# Editing a nanobody against desulfoferrodoxin

The target was desulfoferrodoxin from Erysipelotrichia, possibly a single domain of it: MRFYKCDICGNFVAMVEDSGVNPFCCGQKMTEVVANTQEEVATEKHIPVIEVKDNKAIITVGDVLHPMIKVHWIEWILLVTTEGNKRKVLSPNDAPVAEFALLPNEKVLSAYAYCNLHGLWKRDNN

The starting nanobody, numbered sequentially along the chain, was: QVQLVESGGGLVQPGRSLRLSCAASGYVNSSWPMAWYRQAPGKQRELVASILSSGYKEYADSVKGRFTISRDNGKNTVYLQMNSLKPEDTAVYYCNVNAGIYWGQGTQVTVSS

In silico complex, binder last:
């Protein structure tokens, strides 16, 4: 899944169907937001942890819980499955966790988390 | 599009100070967070400090009390004041703007006798 953000207005988009052509916003090409897949040495961790149990996917950010304060928080978690994608919006007072119901035979493919300070992070469910 | 240029690196003795600057050219949104990262040889990139447009700051534990991040929105510039430098601070320092989107080429800091 590819993501783009407008430098001018802040529009943030995910490509529902991806033709390979970069979208435009505010008169210019949008900037691709590329997910980080490797942890950095930092006080908090950003790569989502995926747990699947009892027809639920539980996504926690990250191995060490990420801060959830007004100036620094995980804005949303997005789950990609064999049935599509699901997104949970988070607020600063929430835990950095999202739960998603799964249908029978629905498989988790990946999870994304977006930090307002440190960008987009991804885990593939191999 | 934004280009970032770091400056102010160099070779210094332990206990000395350096001040890094990162100037952004092109369109810069004043609401974007700015950050400094570093990468030592053979190690993963480490977050050193970040600063919001509001002035809210965060630091890695290893640099708290020694390093200060600041920004000048009028000049689209972020600074890192590095005091009491240690050999462990030796790394290439990278500027980051817009939450991981734009990166500079880096400036070398070497702390050695």
């Amino acid at each position: 899944m590819r993501f783009y953000k407008c430098d001018i207005c802040g529009n943030f988009v995910a490509m529902v169907e991806d033709s390979g052509v970069n979208p435009f916003c505010c008169g210019q090409k949008m900037t691709e937001v590329v997910a980080n897949t490797q942890e950095e040495v930092a006080t908090e961790k950003h790569i989502p942890v995926i747990e699947v149990k009892d027809n639920k996917a539980i996504i926690t950010v990250g191995d060490v819980l990420h801060p959830m304060i007004k100036v620094h928080w995980i804005e949303w978690i997005l789950l990609v499955t064999t049935e599509g994608n699901k997104r949970k919006v988070l607020s600063p007072n929430d835990a950095p966790v999202a739960e998603f119901a799964l249908l029978p035979n629905e498989k988790v493919l990946s999870a994304y988390a977006y930090c307002n300070l440190h960008g987009l992070w991804k885990r593939d469910n191999n | 599009q934004v280009q970032l240029v770091e400056s102010g690196g160099g070779l210094v003795q332990p206990g000395r100070s350096l001040r890094l600057s990162c100037a952004a050219s092109g369109y810069v949104n004043s609401s974007w967070p700015m950050a400094w990262y570093r990468q030592a040889p053979g190690k993963q990139r480490e977050l050193v400090a970040s600063i919001l447009s509001s002035g809210y700051k965060e630091y890695a534990d290893s640099v708290k009390g020694r390093f200060t991040i600041s920004r000048d929105n009028g000049k689209n510039t972020v600074y890192l004041q590095m005091n009491s430098l240690k050999p462990e601070d030796t790394a290439v320092y990278y500027c980051n703007v817009n939450a991981g989107i734009y990166w500079g080429q880096g400036t070398q800091v070497t702390v050695s006798s």

All structures and binding outcomes here were computational predictions, and none was measured.

## Trial 1: Ser50Asp and Glu58Gln

Taken together, the CDR2 edits Ser50Asp and Glu58Gln were predicted to bind the target less tightly than the starting sequence. The pair moved a negative charge from binder position 58 to position 50. Neither version settled into a reliable binding orientation, so there were no contacts to explain the difference. The starting design remained the parent sequence.

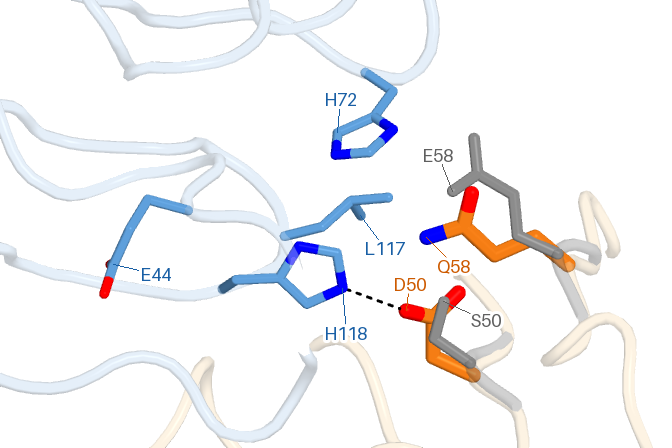
Ser50Asp and Glu58Gln are shown with target Glu44, His72, Leu117 and His118, with old side chains in gray, new ones in orange and target residues in blue. Dashes in these pictures mark polar contacts in a single prediction; some don't hold up in repeat predictions, and the text doesn't count them.

## Trial 2: Leu52Ile and Ala99Ser

For Leu52Ile in CDR2 and Ala99Ser in CDR3, the computed verdict was favorable. A defined complex appeared where there had been none. The binder's Ile52 rested against target Val71 and Leu117, a natural hydrophobic match, while its Ser99 hydrogen-bonded to the backbone of target Asn116 and Leu117. Either edit could have been responsible, and both entered the parent sequence.

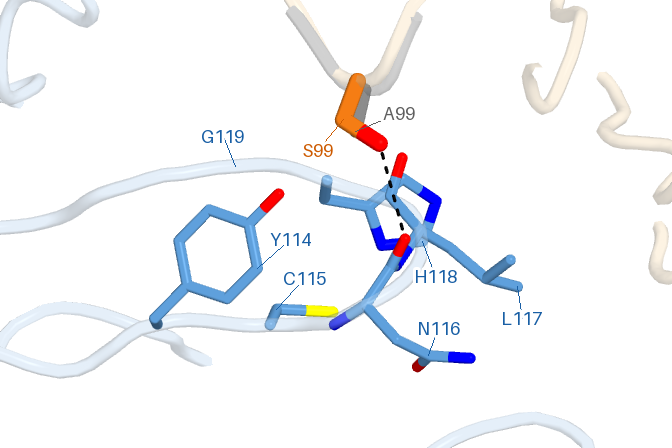
Ala99Ser is shown beside the target stretch from Tyr114 to Gly119.

## Trial 3: Tyr56Trp

What Tyr56Trp produced in the model was tighter binding. In CDR2, Tyr56 had touched only target Val71, whereas Trp56 also reached His72 and Leu117. The larger ring system probably helped by covering more of this largely nonpolar patch.

Elsewhere, the binder's Glu58 stopped resting on target His72, but its framework joined in: Tyr37 met target Glu40, Leu47 met Ala42, and Gln44 hydrogen-bonded to the backbone of Glu39. Trp56 was carried forward.

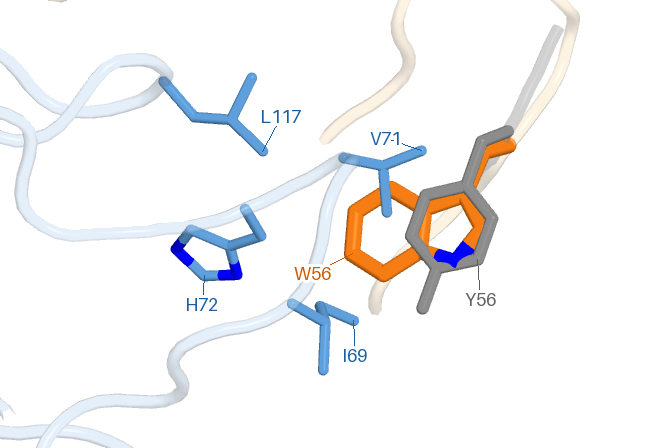
Tyr56Trp is shown with target Ile69, Val71, His72 and Leu117.

## Trial 4: Trp56Glu and Ser99Leu

Predicted binding under Trp56Glu and Ser99Leu was severely impaired, and the complex could no longer be placed with confidence. Glutamate put a charge where the binder's Trp56 had covered target Val71, His72 and Leu117. Leucine added bulk and removed the hydroxyl with which Ser99 could bond to the backbone of target Asn116 and Leu117. Either change might have been enough, and neither was kept.

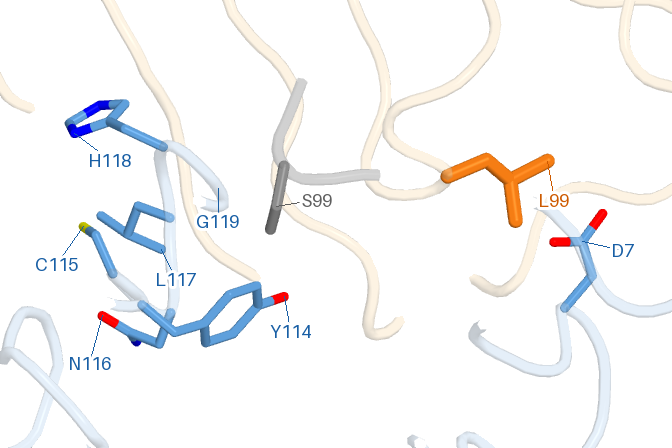
Ser99Leu is overlaid on the earlier pose, with target Asp7 and Tyr114 to Gly119.

## Trial 5: Trp32Met

Introducing Trp32Met in CDR1 lowered predicted binding sharply. The binder's Trp32 had leaned on target Asp7, and with methionine no dependable complex emerged. That one contact hardly explained so large a loss, although the rigid ring may also have supported the shape of its own loop. Trp32 stayed.

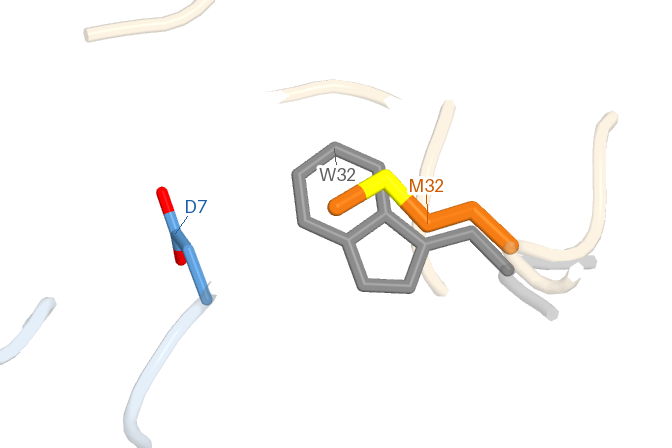
Trp32Met is overlaid on the earlier pose, next to target Asp7.

## Trial 6: Ser99Ala, Gly100Asn and Ile101Gln

With Ser99Ala, Gly100Asn and Ile101Gln engineered into CDR3, the binder was predicted to be a tighter partner. Ala99 gave up serine's hydrogen bonds, but nestled against target Leu117 and His118 and made a backbone-to-backbone bond with Gly119. Gly100 had made no lasting contact, while Asn100 lay against target His118 and bonded to its backbone. Gln101 kept isoleucine's contact with target Thr31, adding one with Val33 and a hydrogen bond to the backbone of Glu32. Amide side chains are well suited to exposed backbone like this, though no edit could be credited individually.

The binder's Gln44 also gained a bond to the backbone of target Gln38 and contacts with Val41 and Ala42. Its Asn29 lost bonds to the backbone of target Asp7 and Ile8, and its Tyr37 left Glu40. All three edits joined the parent sequence.

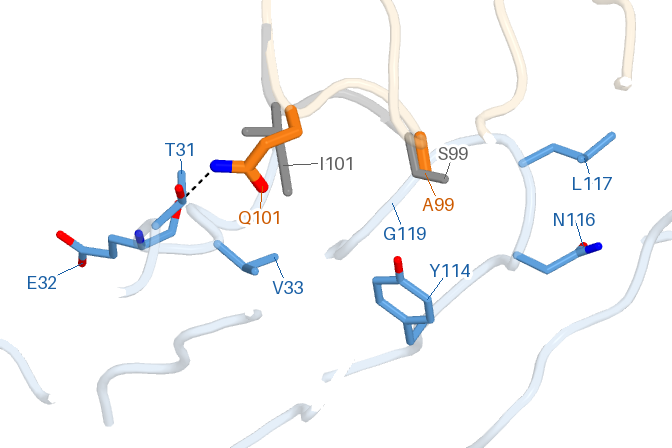
Ser99Ala and Ile101Gln are shown with target Thr31, Glu32, Val33, Tyr114, Asn116, Leu117 and Gly119.

## Trial 7: Tyr27Arg and Asn29Ser

The variant carrying Tyr27Arg and Asn29Ser in CDR1 was expected to bind less tightly than the parent sequence. The binder's Tyr27 had lain across target Asp7 and Ile8, but Arg27 hydrogen-bonded to target Gln28 instead. Asn29 had only grazed Asp7 and Ile8, and Ser29 made no persistent contact. A new bond from binder Asn98 to target Asp7 apparently did not compensate, and the pair was dropped.

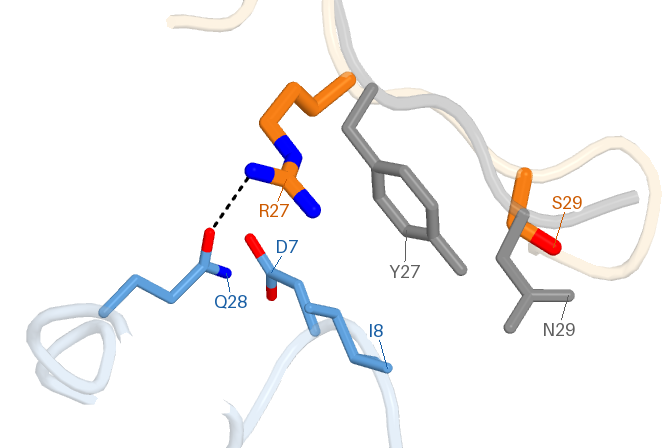
Tyr27Arg and Asn29Ser are shown with target Asp7, Ile8 and Gln28.

## Trial 8: Ser50Ala

For Ser50Ala, the computed verdict was strongly unfavorable. The binder's Ser50 had hydrogen-bonded to target His118, whereas alanine, lacking the hydroxyl, simply touched Leu117.

The rest of the interface shifted too. Binder Tyr37 picked up a bond to His118, and Asn29 regained its bonds to the backbone of target Asp7 and Ile8. However, binder Gln44 lost target Gln38 and Ala42, and binder Arg45 lost its backbone pairing with Ala42. This suggested that one small hydroxyl helped set the orientation of the whole nanobody. Ser50 was retained.

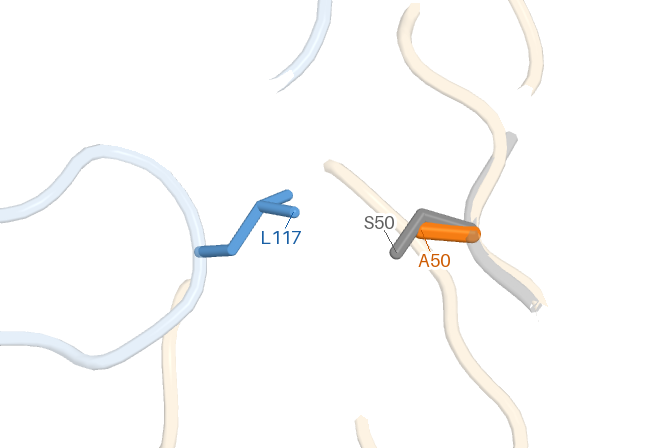
Ser50Ala is shown near target Leu117, with the old binder overlaid on the new pose.

## Trial 9: Ser50Arg

What Ser50Arg produced was much weaker predicted binding. The serine's bond to target His118 was gone, along with any well-defined complex. Arginine can donate hydrogen bonds, but it is long and charged and probably did not fit. Together with the alanine result, this pointed to a need for both small size and a hydrogen-bonding group. The parent sequence was unchanged.

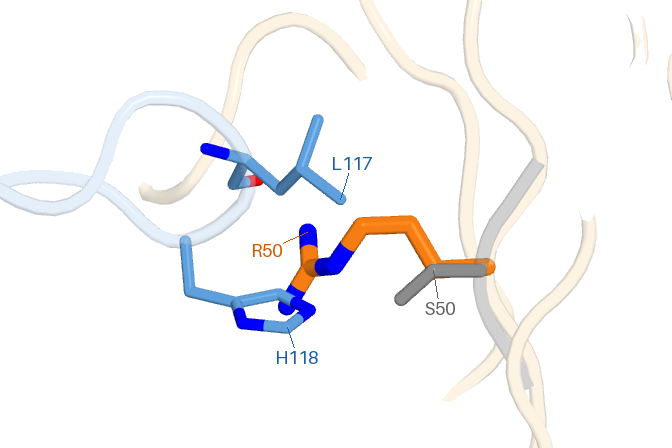
Ser50Arg is overlaid on the earlier pose, with target Leu117 and His118.

## Trial 10: Tyr27Arg and Val28Ile

Modelled binding under Tyr27Arg and Val28Ile was impaired. The binder's Arg27 again traded the ring's contacts with target Asp7 and Ile8 for a hydrogen bond to target Gln28. Binder position 28 had no consistent contact as valine or isoleucine. Losing the aromatic surface was a plausible cause, but Tyr27Arg was not isolated, so the second edit could not be excused. Both were discarded.

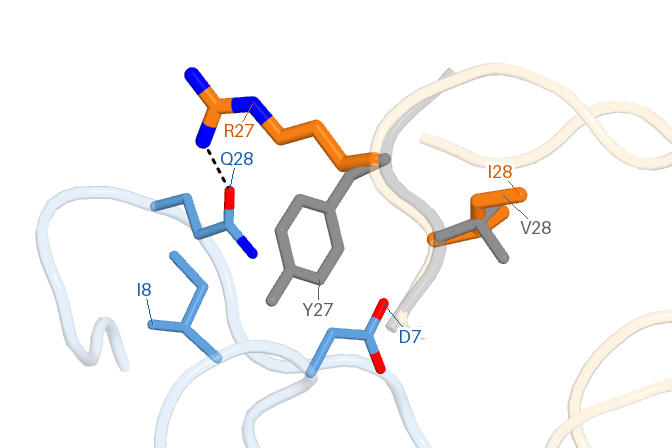
Tyr27Arg and Val28Ile are shown with target Asp7, Ile8 and Gln28.

## Trial 11: Trp56Ile and Tyr102Leu

Introducing Trp56Ile and Tyr102Leu greatly lowered predicted binding and left no trustworthy orientation. The binder's Trp56 had spanned target Val71, His72 and Leu117, and its Tyr102 in CDR3 had both touched and hydrogen-bonded to target Asp7 and Thr31. The replacements stayed hydrophobic but offered neither a flat ring nor a polar group. Either loss could have mattered, and the parent sequence kept both aromatics.

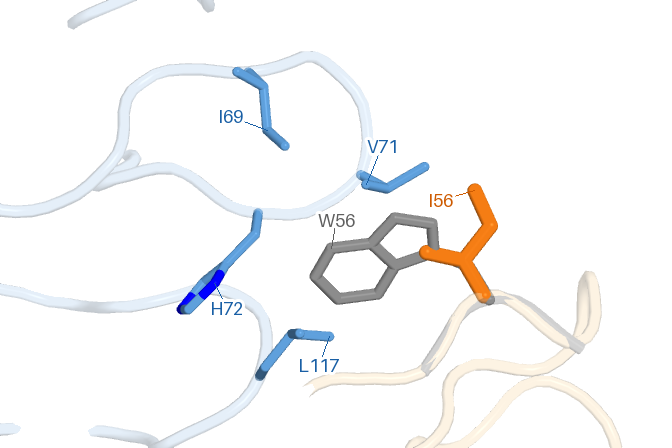
Trp56Ile is overlaid on the earlier pose, with target Ile69, Val71, His72 and Leu117.

## Trial 12: Gln101Tyr

With Gln101Tyr engineered in, the binder was predicted to be a far looser partner. Its Gln101 had fitted against target Thr31 and Val33 while bonding to the backbone of Glu32, and the tyrosine variant found no convincing placement. Isoleucine had earlier been accommodated here, so the trouble was probably the bulky, rigid ring more than the missing amide alone. Gln101 stayed.

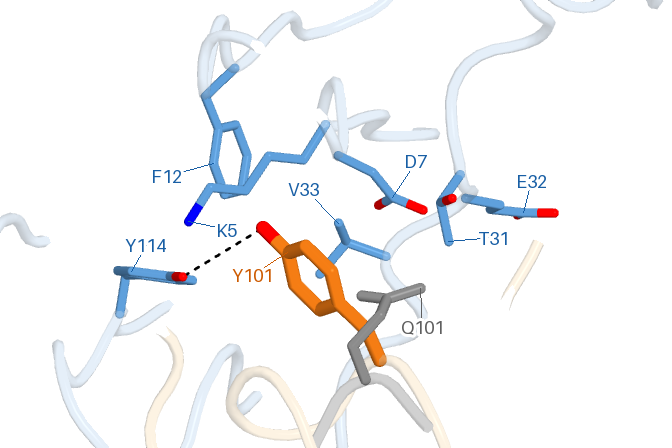
Gln101Tyr is shown with target residues including Lys5, Thr31, Glu32, Val33 and Tyr114.

## Trial 13: Pro33Phe, Trp56Ile and Glu58Leu

Taken together, Pro33Phe, Trp56Ile and Glu58Leu were predicted to bind far less tightly than the parent sequence, with no reliable complex. Phenylalanine added bulk where the binder's compact Pro33 had met target Leu117. Isoleucine shrank the cover over target Val71, His72 and Leu117, and leucine could not reproduce Glu58's hydrogen bond to His72. The damage could not be divided among the three, and none was carried forward.

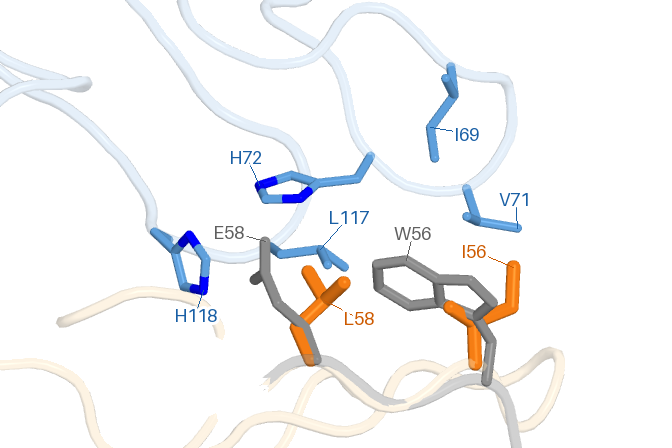
Trp56Ile and Glu58Leu are overlaid on the earlier pose, with target Ile69, Val71, His72, Leu117 and His118.

## Trial 14: Tyr102His

For Tyr102His, the computed verdict was favorable. Like tyrosine, the binder's His102 lay against target Asp7 and Thr31 and hydrogen-bonded to Asp7, although the bond to Thr31 disappeared. Binder Gln44 also gained contact with target Glu40. The smaller polar ring may have sat better beside the aspartate, but the contacts alone did not clearly explain the gain. His102 entered the parent sequence.

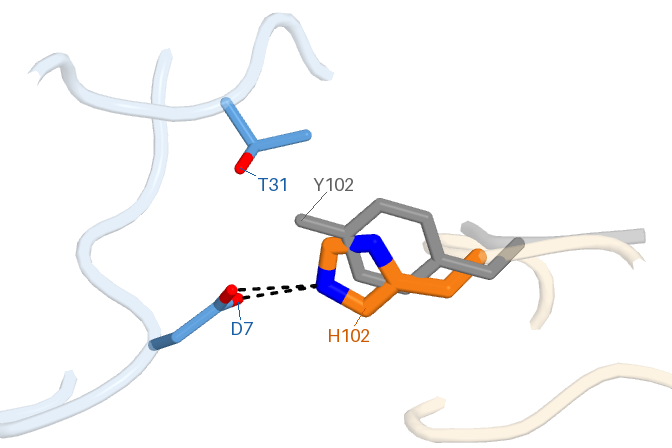
Tyr102His is shown with target Asp7 and Thr31.

## Trial 15: Val28Ile and Asn29Ser

What Val28Ile and Asn29Ser produced was much weaker modelled binding. Neither binder position held a stable contact with the target before or after, so local contacts gave no explanation.

The differences appeared in the framework. Binder Gln44 lost target Gln38, Glu40 and Val41, while Tyr37 met Glu40, and Arg45 gained a salt bridge to Glu40 and a backbone bond with Val41. An altered CDR1 shape may have shifted the binder. Both edits were dropped, which also cast doubt on blaming Arg27 alone for the losses in trials 7 and 10.

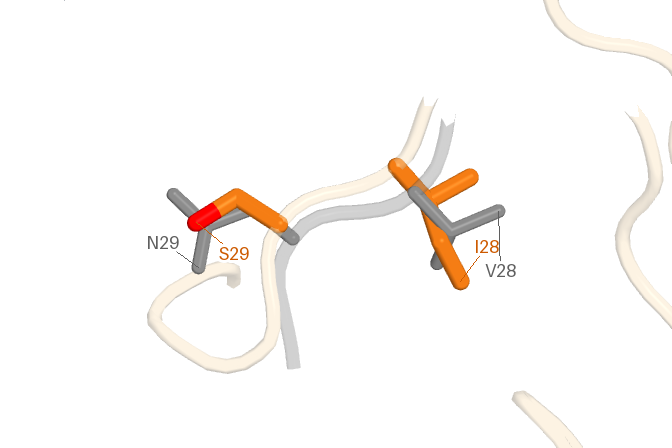
Val28Ile and Asn29Ser are shown with no target residue close enough to be drawn.

## Trial 16: Pro33Met

Predicted binding under Pro33Met was impaired. The binder's Met33 touched target Leu117 just as proline had, while its Glu58 switched its hydrogen bond from target His72 to His118. The longer, more flexible side chain may have loosened the end of CDR1 or nudged its neighbors. Pro33 was retained.

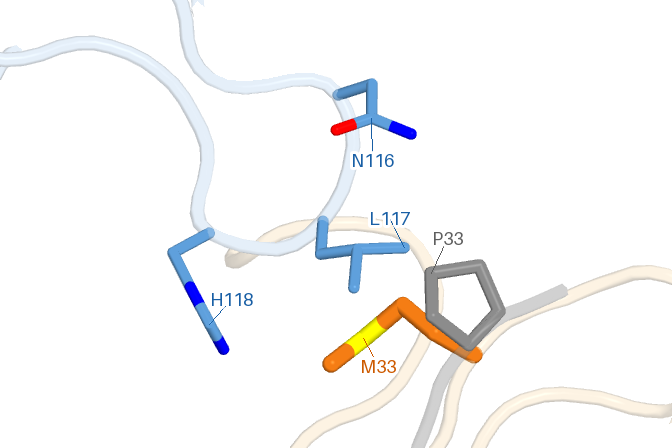
Pro33Met is shown with target Asn116, Leu117 and His118.

## Trial 17: Ala99Gly

Introducing Ala99Gly lowered predicted binding drastically. The binder's Ala99 had rested on target Leu117, and with glycine the complex lost its defined arrangement. Removing the methyl group probably both sacrificed that contact and made CDR3 floppier. The parent sequence kept Ala99.

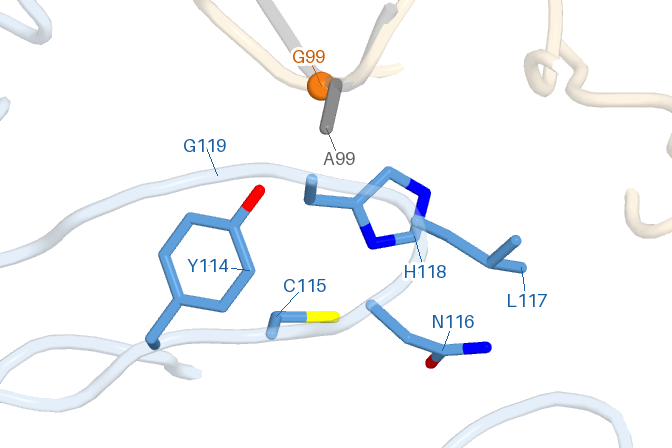
Ala99Gly is shown beside target Tyr114 to Gly119.

## The best design and what this target wants

The best design was the one from trial 14: QVQLVESGGGLVQPGRSLRLSCAASGYVNSSWPMAWYRQAPGKQRELVASIISSGWKEYADSVKGRFTISRDNGKNTVYLQMNSLKPEDTAVYYCNVNANQHWGQGTQVTVSS

It differed from the start by Leu52Ile, Tyr56Trp, Gly100Asn, Ile101Gln and Tyr102His, with position 99 back at alanine. Its predicted binding was far better than the start's, though the modelled interface was only moderately confident.

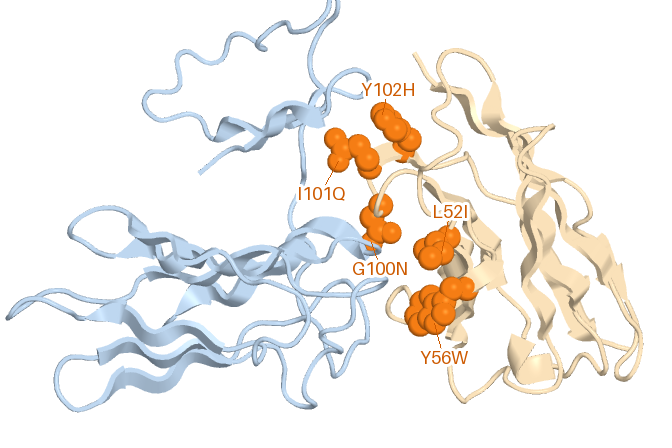
The whole final complex is shown with the target in pale blue, the binder in pale orange and the side chains that differ from the start as orange spheres.

The predictions favored a close, mostly nonpolar fit around target Leu117, supplied by the binder's Pro33, Ile52, Ala99 and Trp56. The large ring at 56 also covered target Ile69, Val71 and His72. Position 99 seemed to need a small side chain, alanine or serine, but more than glycine offered.

Beside that patch, the models favored precise polar partners: binder Ser50 for target His118, Asn100 for its backbone, and Glu58 for His72. Around target Asp7 they favored rings, namely binder Tyr27, Trp32 and the hydrogen-bonding His102, with a slender Gln101 against target Val33. The framework contributed too, with binder Gln44 and Arg45 bonding to backbone along target Gln38 to Ala42, and Leu47 touching His118.

The predictions argued most clearly against removing the hydroxyl or adding arginine at binder position 50, and against methionine at 32 or 33, glycine at 99 and tyrosine at 101. Replacing the rings at 27 or 56 with nonaromatic residues also fared poorly, though only ever alongside other edits. Even positions 28 and 29, with no lasting contact in the best design, were predicted to be costly to change together.